Designing an antibody Fv against a HicB family antitoxin

An arginine at the end of a helix, beside a lysine and a cluster of aromatic rings, marks this site on a type II toxin-antitoxin system HicB family antitoxin from Chloroflexota. All effects on binding described here, like the structures behind them, come from a structure prediction model and not from laboratory measurement.

Target sequence: MDQELLNAAKALATREYQVIVEKEVGAEGEATWVAYMPDLPSCVAQGETAQAAKCALKTVSEDYIYFRLKRGVPVPEPAPRDPTRDNSWSKRADAGVINSQ

Starting antibody: VH: QVQLQQSGAELVKPGASVKISCKASGYIFRFYFMNWVKQRPGKGLEWIGQIRAKFGEINYNGKFKGKATLTADKSSSTAYMQFSSLTSEDSAVYFCARNQNSFLQHFEYWGQGTTLTVSS VL: DIQMTQTTSSLSASLGDRVSISCRASQDVNEFVNWYQQKPDGTVKLLIHYADKQESGVPSRFSGSGFGTDYSLTITNLEQEDIATYFCQQDFDLDPTFGAGTKLEIK

This is the structural model for those sequences.
Amino acid sequence: MDQELLNAAKALATREYQVIVEKEVGAEGEATWVAYMPDLPSCVAQGETAQAAKCALKTVSEDYIYFRLKRGVPVPEPAPRDPTRDNSWSKRADAGVINSQ
Amino acid sequence: QVQLQQSGAELVKPGASVKISCKASGYIFRFYFMNWVKQRPGKGLEWIGQIRAKFGEINYNGKFKGKATLTADKSSSTAYMQFSSLTSEDSAVYFCARNQNSFLQHFEYWGQGTTLTVSS
Amino acid sequence: DIQMTQTTSSLSASLGDRVSISCRASQDVNEFVNWYQQKPDGTVKLLIHYADKQESGVPSRFSGSGFGTDYSLTITNLEQEDIATYFCQQDFDLDPTFGAGTKLEIK
Repeated sequence: MDQELLNAAKALATREYQVIVEKEVGAEGEATWVAYMPDLPSCVAQGETAQAAKCALKTVSEDYIYFRLKRGVPVPEPAPRDPTRDNSWSKRADAGVINSQ
Repeated sequence: QVQLQQSGAELVKPGASVKISCKASGYIFRFYFMNWVKQRPGKGLEWIGQIRAKFGEINYNGKFKGKATLTADKSSSTAYMQFSSLTSEDSAVYFCARNQNSFLQHFEYWGQGTTLTVSS
Repeated sequence: DIQMTQTTSSLSASLGDRVSISCRASQDVNEFVNWYQQKPDGTVKLLIHYADKQESGVPSRFSGSGFGTDYSLTITNLEQEDIATYFCQQDFDLDPTFGAGTKLEIK
């Protein structure tokens, strides 16, 4: 793991990304908390509590950013927060993650 | 314990359609990508595509667009891959496999494989 | 497509040996290489991801290395259970492609 790149990823992860936390209940009745950053497509973590999921997301987001930097692909910037905005992007296809063709 | 249990072997005629299933257990199904991989003898392994039910994310290898259709049923923790217009080149073993995220495409757990034979 | 080439299709070695299985990418894949083991019964297991990151539960005698276009899987102190086919796979462009595999046999 490239330490300079990891330090850059940690710095970028401190930017003001919106965090959404949801309780999820599976088909077998199992429950977990899911945390994700809408501006970072597919950047998701889980935990036994809302706080545990948010803490896990911090590490996941650093790794997410590190591997995008390592691939040389853009790291999305935090969008300006709009509390009236629908946050349903996470249910759409992630057009910015995959280099098609 | 994570387990991926695939449906049984299929013997079908050219031009038919088939649907292969992969039932997941031991984790929260909808949170993880499920992948499909084709293996023909001497041809190695080919990635077909992936689906993550929680976010409606579906990605295909361009080679298989229009050939394969990926779906998932959250209530039964089951992923499906349907083929149409089958030919003898579709005869292979098909695996489902799980990865954790979309930024690394390494497959941690694998199903047992489903043999598909397309024979006239 | 990024092609992954394993030029050795079959390799024979003795118990206790050290072997290396090579994999070449058609372009620089910047260490985005994974290694899989497929046992004779068809079961597949991830051994190594991101060139050299060993998966949990994988014996320490398995290690990965490489950079740029050239990668290898090294197995030391070969055991009978290591009879398998080994595949490399790249995920640099998030559209994974696999090598054709190297079958390892124990004399």

Numbering is sequential along each chain, with no antibody scheme applied. The target's helix presents Tyr64, Phe67, Lys70 and Arg71, and a loop contributes Pro41 and Ser42. Its strands place Val34, Tyr36 and Val44 beside the acidic Glu22 and Glu24. Each variant is built on the current lead, initially the starting antibody, and compared with it.

Problem 1. What follows from heavy-chain Phe103Leu with light-chain Tyr50Thr/Phe92Arg/Leu94Asp? Solution. Predicted affinity is about the same, so the current lead stays. Heavy-chain Leu103 keeps target Tyr64 and reaches Arg68, but gives up Asp63, Phe67 and a backbone hydrogen bond to Arg71. The light-chain replacements reduce packing on target Phe67, Arg71 and Ile98. The contacts do not explain why these losses cost so little.

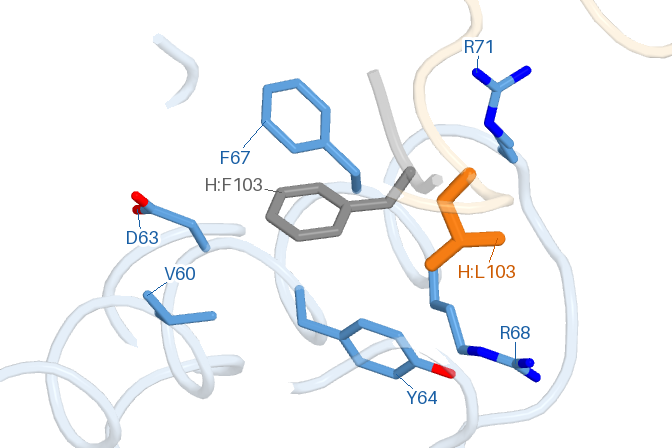
Heavy-chain Phe103Leu near target Tyr64, Phe67 and Arg71, with the old side chain gray, the new one orange and target residues blue. In every panel, a dashed line is a polar contact in that particular model; the discussion ignores those that don't recur across predictions.

Problem 2. What does light-chain Leu94Ser do alone? Solution. The modelled interaction is essentially unchanged. Leucine rests against target Ile98, whereas serine only grazes Gln101, and heavy-chain Arg52 gains contact with target Trp89. The Ile98 contact appears dispensable, but the replacement is not kept.

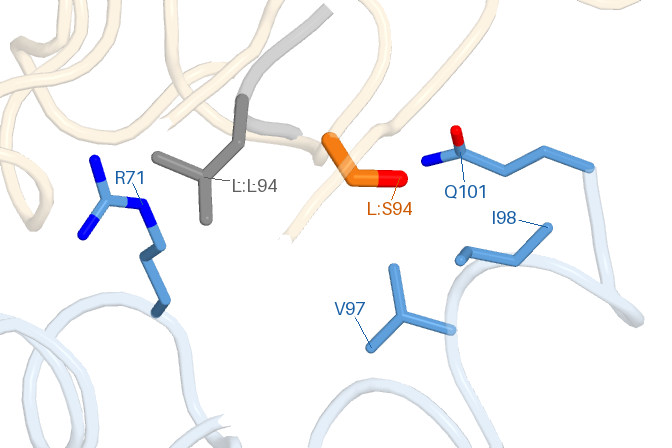
Light-chain Leu94Ser with target Arg71, Ile98 and Gln101.

Problem 3. How does heavy-chain Phe55Tyr/Ser102Ala fare with light-chain Phe32Tyr/Asp93Ile? Solution. This variant is predicted to bind far more weakly. The heavy-chain ring at 55 leaves target Tyr36 and Val44 for Ser88 and Trp89, and heavy-chain Lys54 loses its salt bridge to Glu22. New light-chain contacts with target Val97 and the Phe67 backbone apparently fail to compensate. No single replacement can be blamed.

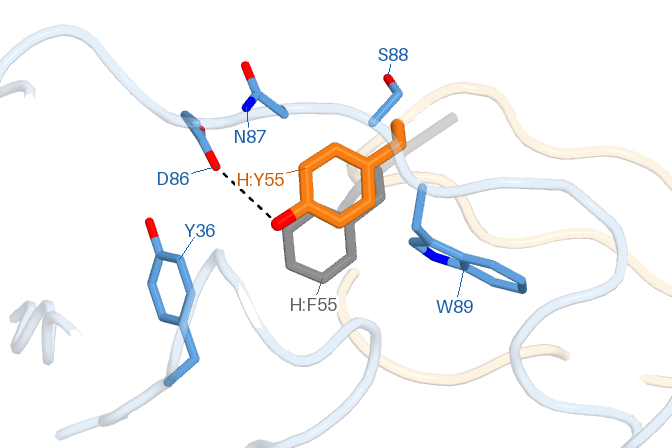
Heavy-chain Phe55Tyr near target Tyr36, Ser88 and Trp89, with the old binder superimposed on the new pose.

Problem 4. What happens with heavy-chain Arg52Tyr? Solution. The modelled interface improves, and this variant becomes the current lead. Arginine both hydrogen-bonds to target Ser42 and lies against it, while tyrosine keeps only the packing. A rigid, neutral ring may suit this loop better than a flexible cation, although the accompanying shift in pose could also contribute.

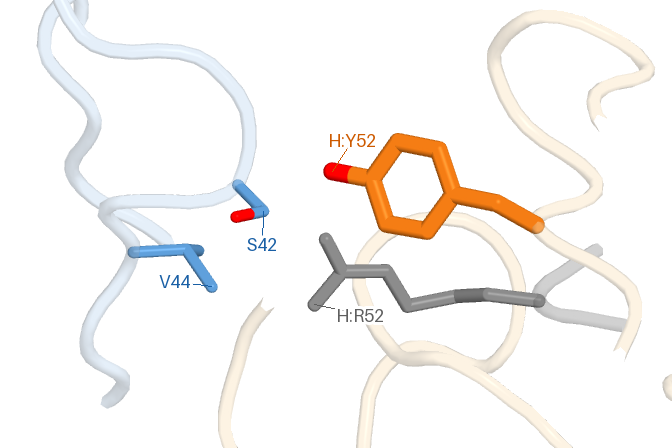
Heavy-chain Arg52Tyr beside target Ser42 and Val44.

Problem 5. How does the interface respond to heavy-chain Ile28Leu? Solution. Predicted affinity holds roughly level, and isoleucine stays. Both isomers touch target Glu24, Thr32 and Gln46, but leucine lacks the Val34 contact and the backbone hydrogen bond to Gln46. The exact branching seems to matter little here.

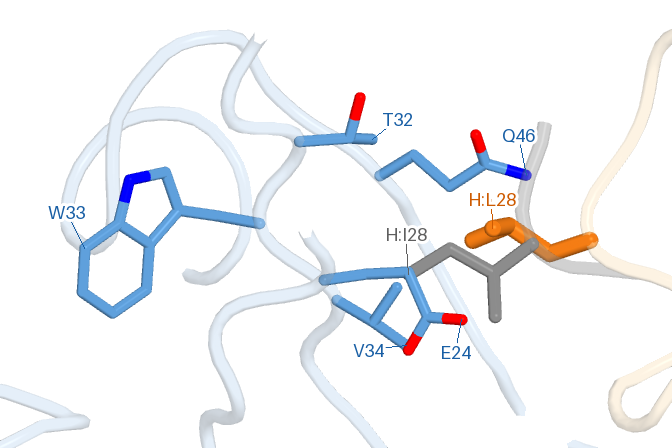
Heavy-chain Ile28Leu among target Glu24, Thr32, Val34 and Gln46.

Problem 6. What is the effect of light-chain Asp91Gly? Solution. The modelled interaction gets weaker. The backbone hydrogen bond to target Arg71 survives, but the salt bridge disappears with the carboxylate. Losing that charge pair is the likely cause, and glycine may also loosen the loop.

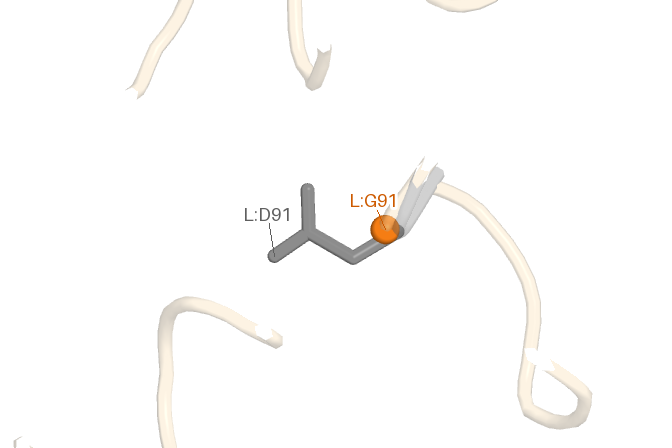
Light-chain Asp91Gly, with the old binder superimposed on the new pose and no target residue near enough to draw.

Problem 7. What comes of heavy-chain Asn101Ser? Solution. Predicted affinity is lower. Asparagine sits against target Ser42, whereas serine finds no consistent partner. In this version of CDR-H3, the shorter side chain probably cannot reach the target loop.

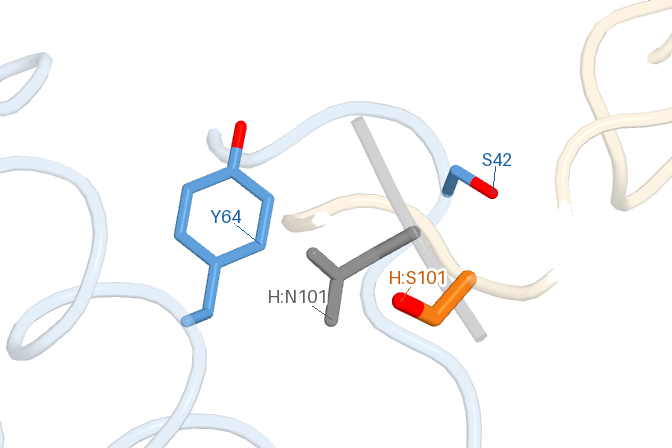
Heavy-chain Asn101Ser with target Ser42 and Tyr64.

Problem 8. What if heavy-chain Phe31Tyr/Lys54Phe joins light-chain Glu31Gly/Asp91Ser? Solution. The modelled interface deteriorates. Heavy-chain Tyr31 adds hydrogen bonds to target Glu22 and Glu24, and heavy-chain Phe54 settles against Tyr36 and Trp89. The light chain, however, loses its salt bridges to target Lys70 and Arg71. Those losses plausibly outweigh the gains, in keeping with variant 6, though the replacements are not separated here.

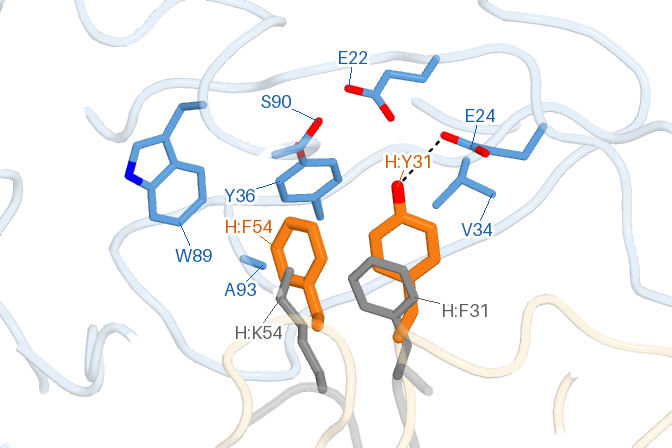
Heavy-chain Phe31Tyr/Lys54Phe near target Glu22, Glu24, Tyr36 and Trp89.

Problem 9. How does light-chain Phe32Trp compare with the current lead? Solution. Predicted affinity is much lower. Phenylalanine spans target Phe67, Lys70 and Arg71, while tryptophan misses Lys70. As the pose moves, light-chain Glu31 loses its salt bridge to Lys70, and light-chain Tyr50 leaves Phe67. The larger indole seems to disturb a close fit, displacing its neighbours from the helix.

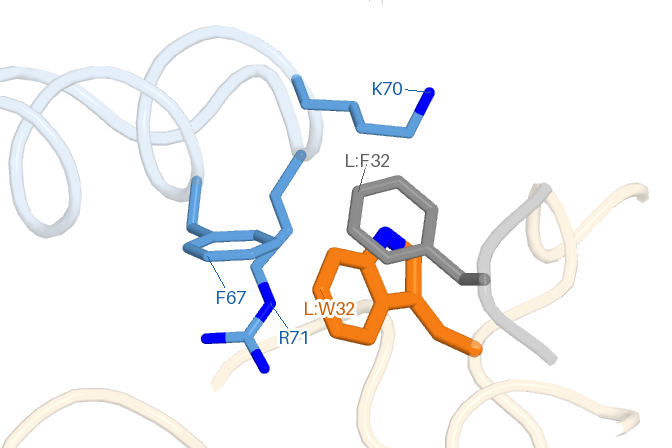
Light-chain Phe32Trp beside target Phe67, Lys70 and Arg71.

Problem 10. What results from heavy-chain Gln100Pro/Asn101Ser with light-chain Asn30Lys/Glu31Gly? Solution. The variant is predicted to bind more weakly. Both heavy-chain positions lose touch with target Ser42. Light-chain residue 30 still only brushes target Lys70, and light-chain Gly31 cannot form the salt bridge to it. Asn101Ser is already unfavorable alone in this background, so the share of the other replacements is unknown.

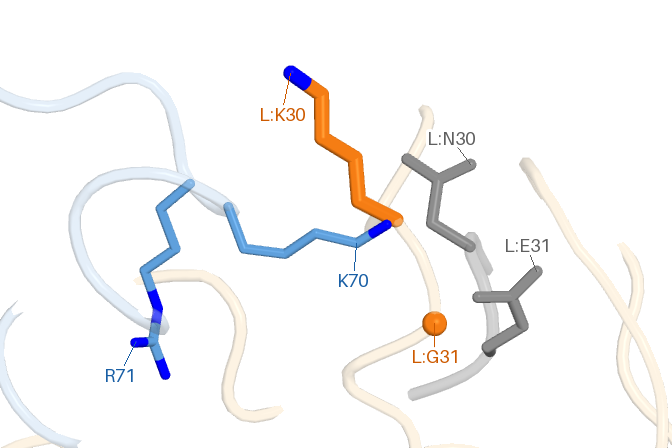
Light-chain Asn30Lys/Glu31Gly with target Lys70 and Arg71.

Problem 11. What does heavy-chain Phe33His change? Solution. The modelled interaction weakens. Either ring makes only glancing contact with target Ser42, so the direct contacts offer little explanation. Light-chain Leu94 slips off target Arg71, but it also does so in variant 5 without evident cost.

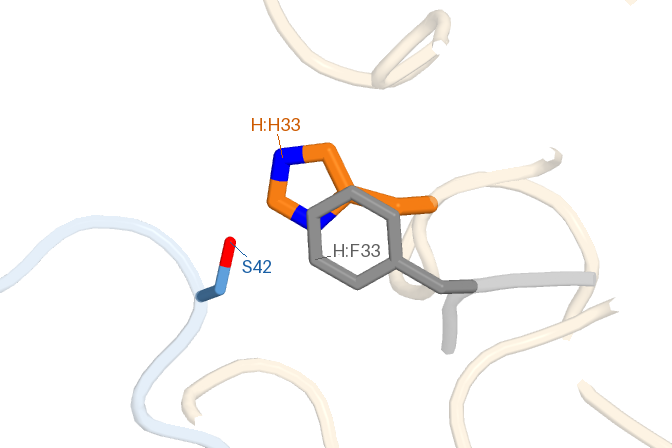
Heavy-chain Phe33His near target Ser42.

Problem 12. How does heavy-chain Phe31Tyr behave by itself? Solution. It is predicted to bind about as tightly as the current lead, which stays. The ring still covers target Val34, Tyr36 and Val44, and a hydrogen bond to Glu22 appears. That bond may merely repay the cost of taking the hydroxyl out of water.

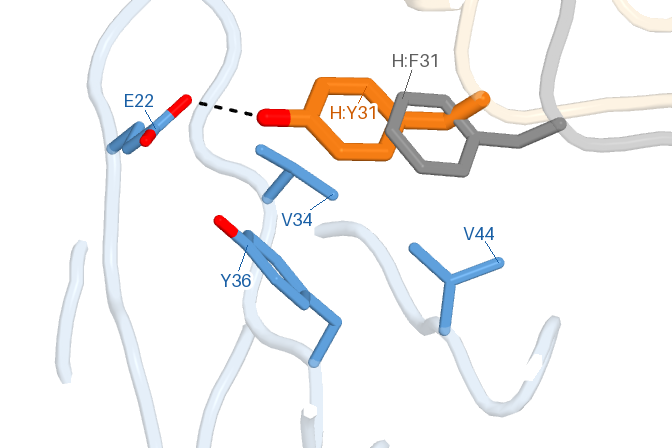
Heavy-chain Phe31Tyr with target Glu22, Val34, Tyr36 and Val44.

Problem 13. What about heavy-chain Asn101Val? Solution. Predicted affinity falls. Like serine in variant 7, valine fails to maintain asparagine's contact with target Ser42. Since a polar and a nonpolar replacement both fare poorly, the missing contact is a likelier cause than polarity.

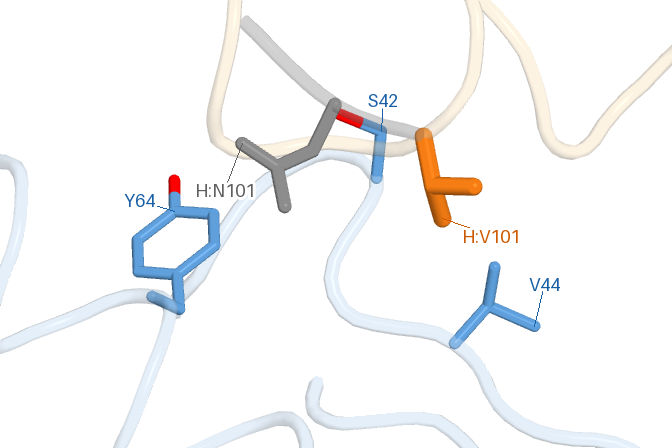
Heavy-chain Asn101Val near target Ser42, Val44 and Tyr64.

Problem 14. Where does heavy-chain Phe31Ser take the design? Solution. The modelled interface deteriorates. Serine only skims the strands where phenylalanine covers target Val34, Tyr36 and Val44, and nearby salt bridges rearrange. Together with the tolerance for tyrosine, this suggests that the patch needs a broad nonpolar face against it.

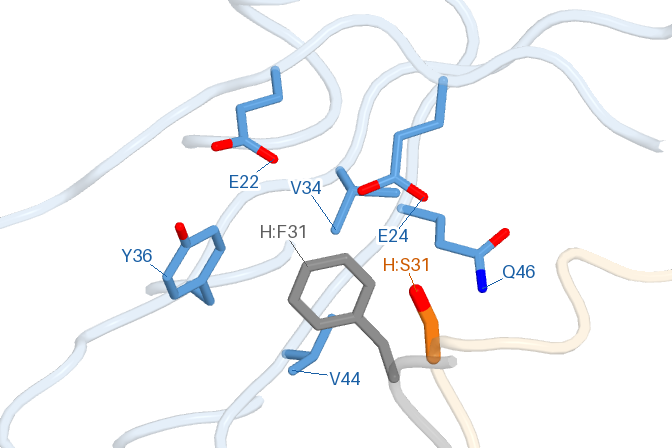
Heavy-chain Phe31Ser with target Val34, Tyr36, Val44 and Gln46.

Problem 15. What follows from heavy-chain Arg30Lys/Ser102Leu/Phe103Ala with light-chain Asn30Lys? Solution. Predicted affinity is higher, and all four replacements enter the current lead. Heavy-chain Leu102 gains packing on target Pro41, giving up a side-chain hydrogen bond to Ser42 but keeping the backbone one. Heavy-chain Ala103 sheds much of the ring's packing, yet retains target Tyr64 and its backbone bond to Arg71. Heavy-chain Lys30 pairs with target Glu24 but no longer Glu22, and light-chain Lys30 hardly meets Lys70. Redistributing bulk along CDR-H3 may help, but no variant isolates the cause.

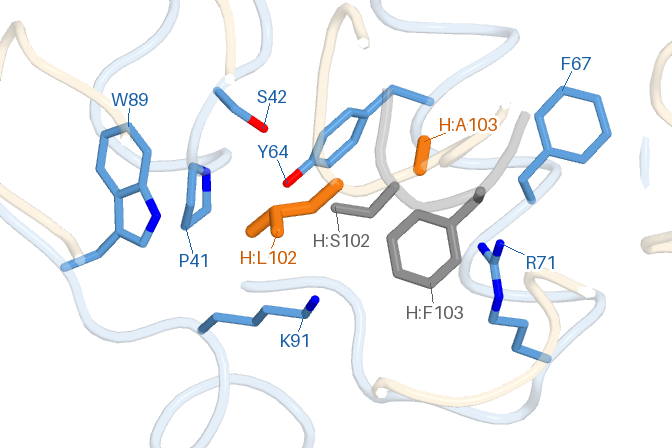
Heavy-chain Ser102Leu/Phe103Ala near target Pro41, Ser42, Tyr64 and Arg71.

Problem 16. What does heavy-chain Asn101Ser do in this background? Solution. The modelled interaction gets stronger, and the replacement is kept. Serine loses asparagine's contact with target Tyr64 but, unlike in variant 7, stays against Ser42. Elsewhere, heavy-chain Phe55 gains target Tyr36 and light-chain Lys30 settles on Lys70, while some packing on Gln46 is lost. The remodelled loop probably lets a smaller residue fit without losing Ser42.

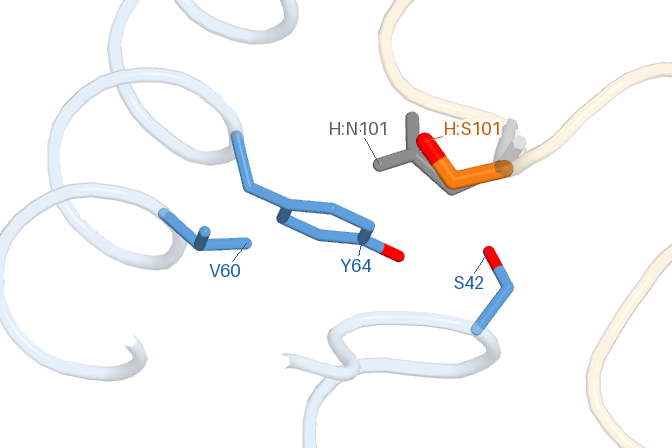
Heavy-chain Asn101Ser with target Ser42, Val60 and Tyr64.

Variant 16 is the best overall and is predicted to bind far more tightly than the starting antibody, with a confidently modelled interface. It carries heavy-chain Arg30Lys/Arg52Tyr/Asn101Ser/Ser102Leu/Phe103Ala and light-chain Asn30Lys.

Final antibody: VH: QVQLQQSGAELVKPGASVKISCKASGYIFKFYFMNWVKQRPGKGLEWIGQIYAKFGEINYNGKFKGKATLTADKSSSTAYMQFSSLTSEDSAVYFCARNQSLALQHFEYWGQGTTLTVSS VL: DIQMTQTTSSLSASLGDRVSISCRASQDVKEFVNWYQQKPDGTVKLLIHYADKQESGVPSRFSGSGFGTDYSLTITNLEQEDIATYFCQQDFDLDPTFGAGTKLEIK

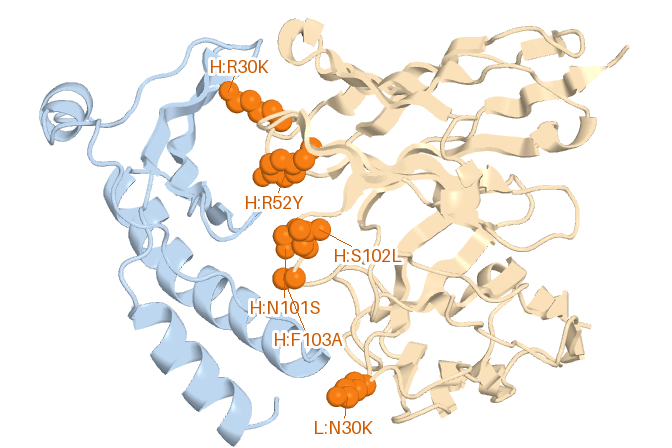
The final complex, with the target pale blue, the binder pale orange and side chains that differ from the start as orange spheres.

What, then, does this target want? At its helix, the predictions favor acidic partners for the basic residues: light-chain Asp91 for Arg71 and, on less direct evidence, light-chain Glu31 for Lys70. Light-chain Phe32 lies across both and touches target Phe67. On the strands, they favor phenylalanine or tyrosine at heavy-chain 31, covering target Val34, Tyr36 and Val44.

Around target Ser42, the predictions prefer tyrosine to arginine at heavy-chain 52, and a residue at heavy-chain 101 that stays in contact. Asparagine serves in the original loop, and serine does better alongside heavy-chain Leu102 and Ala103, so a rejected replacement can deserve another try once its neighbours change. They argue against removing the light-chain acids, enlarging light-chain Phe32 to tryptophan, shrinking heavy-chain Phe31 to serine, or placing histidine at heavy-chain 33.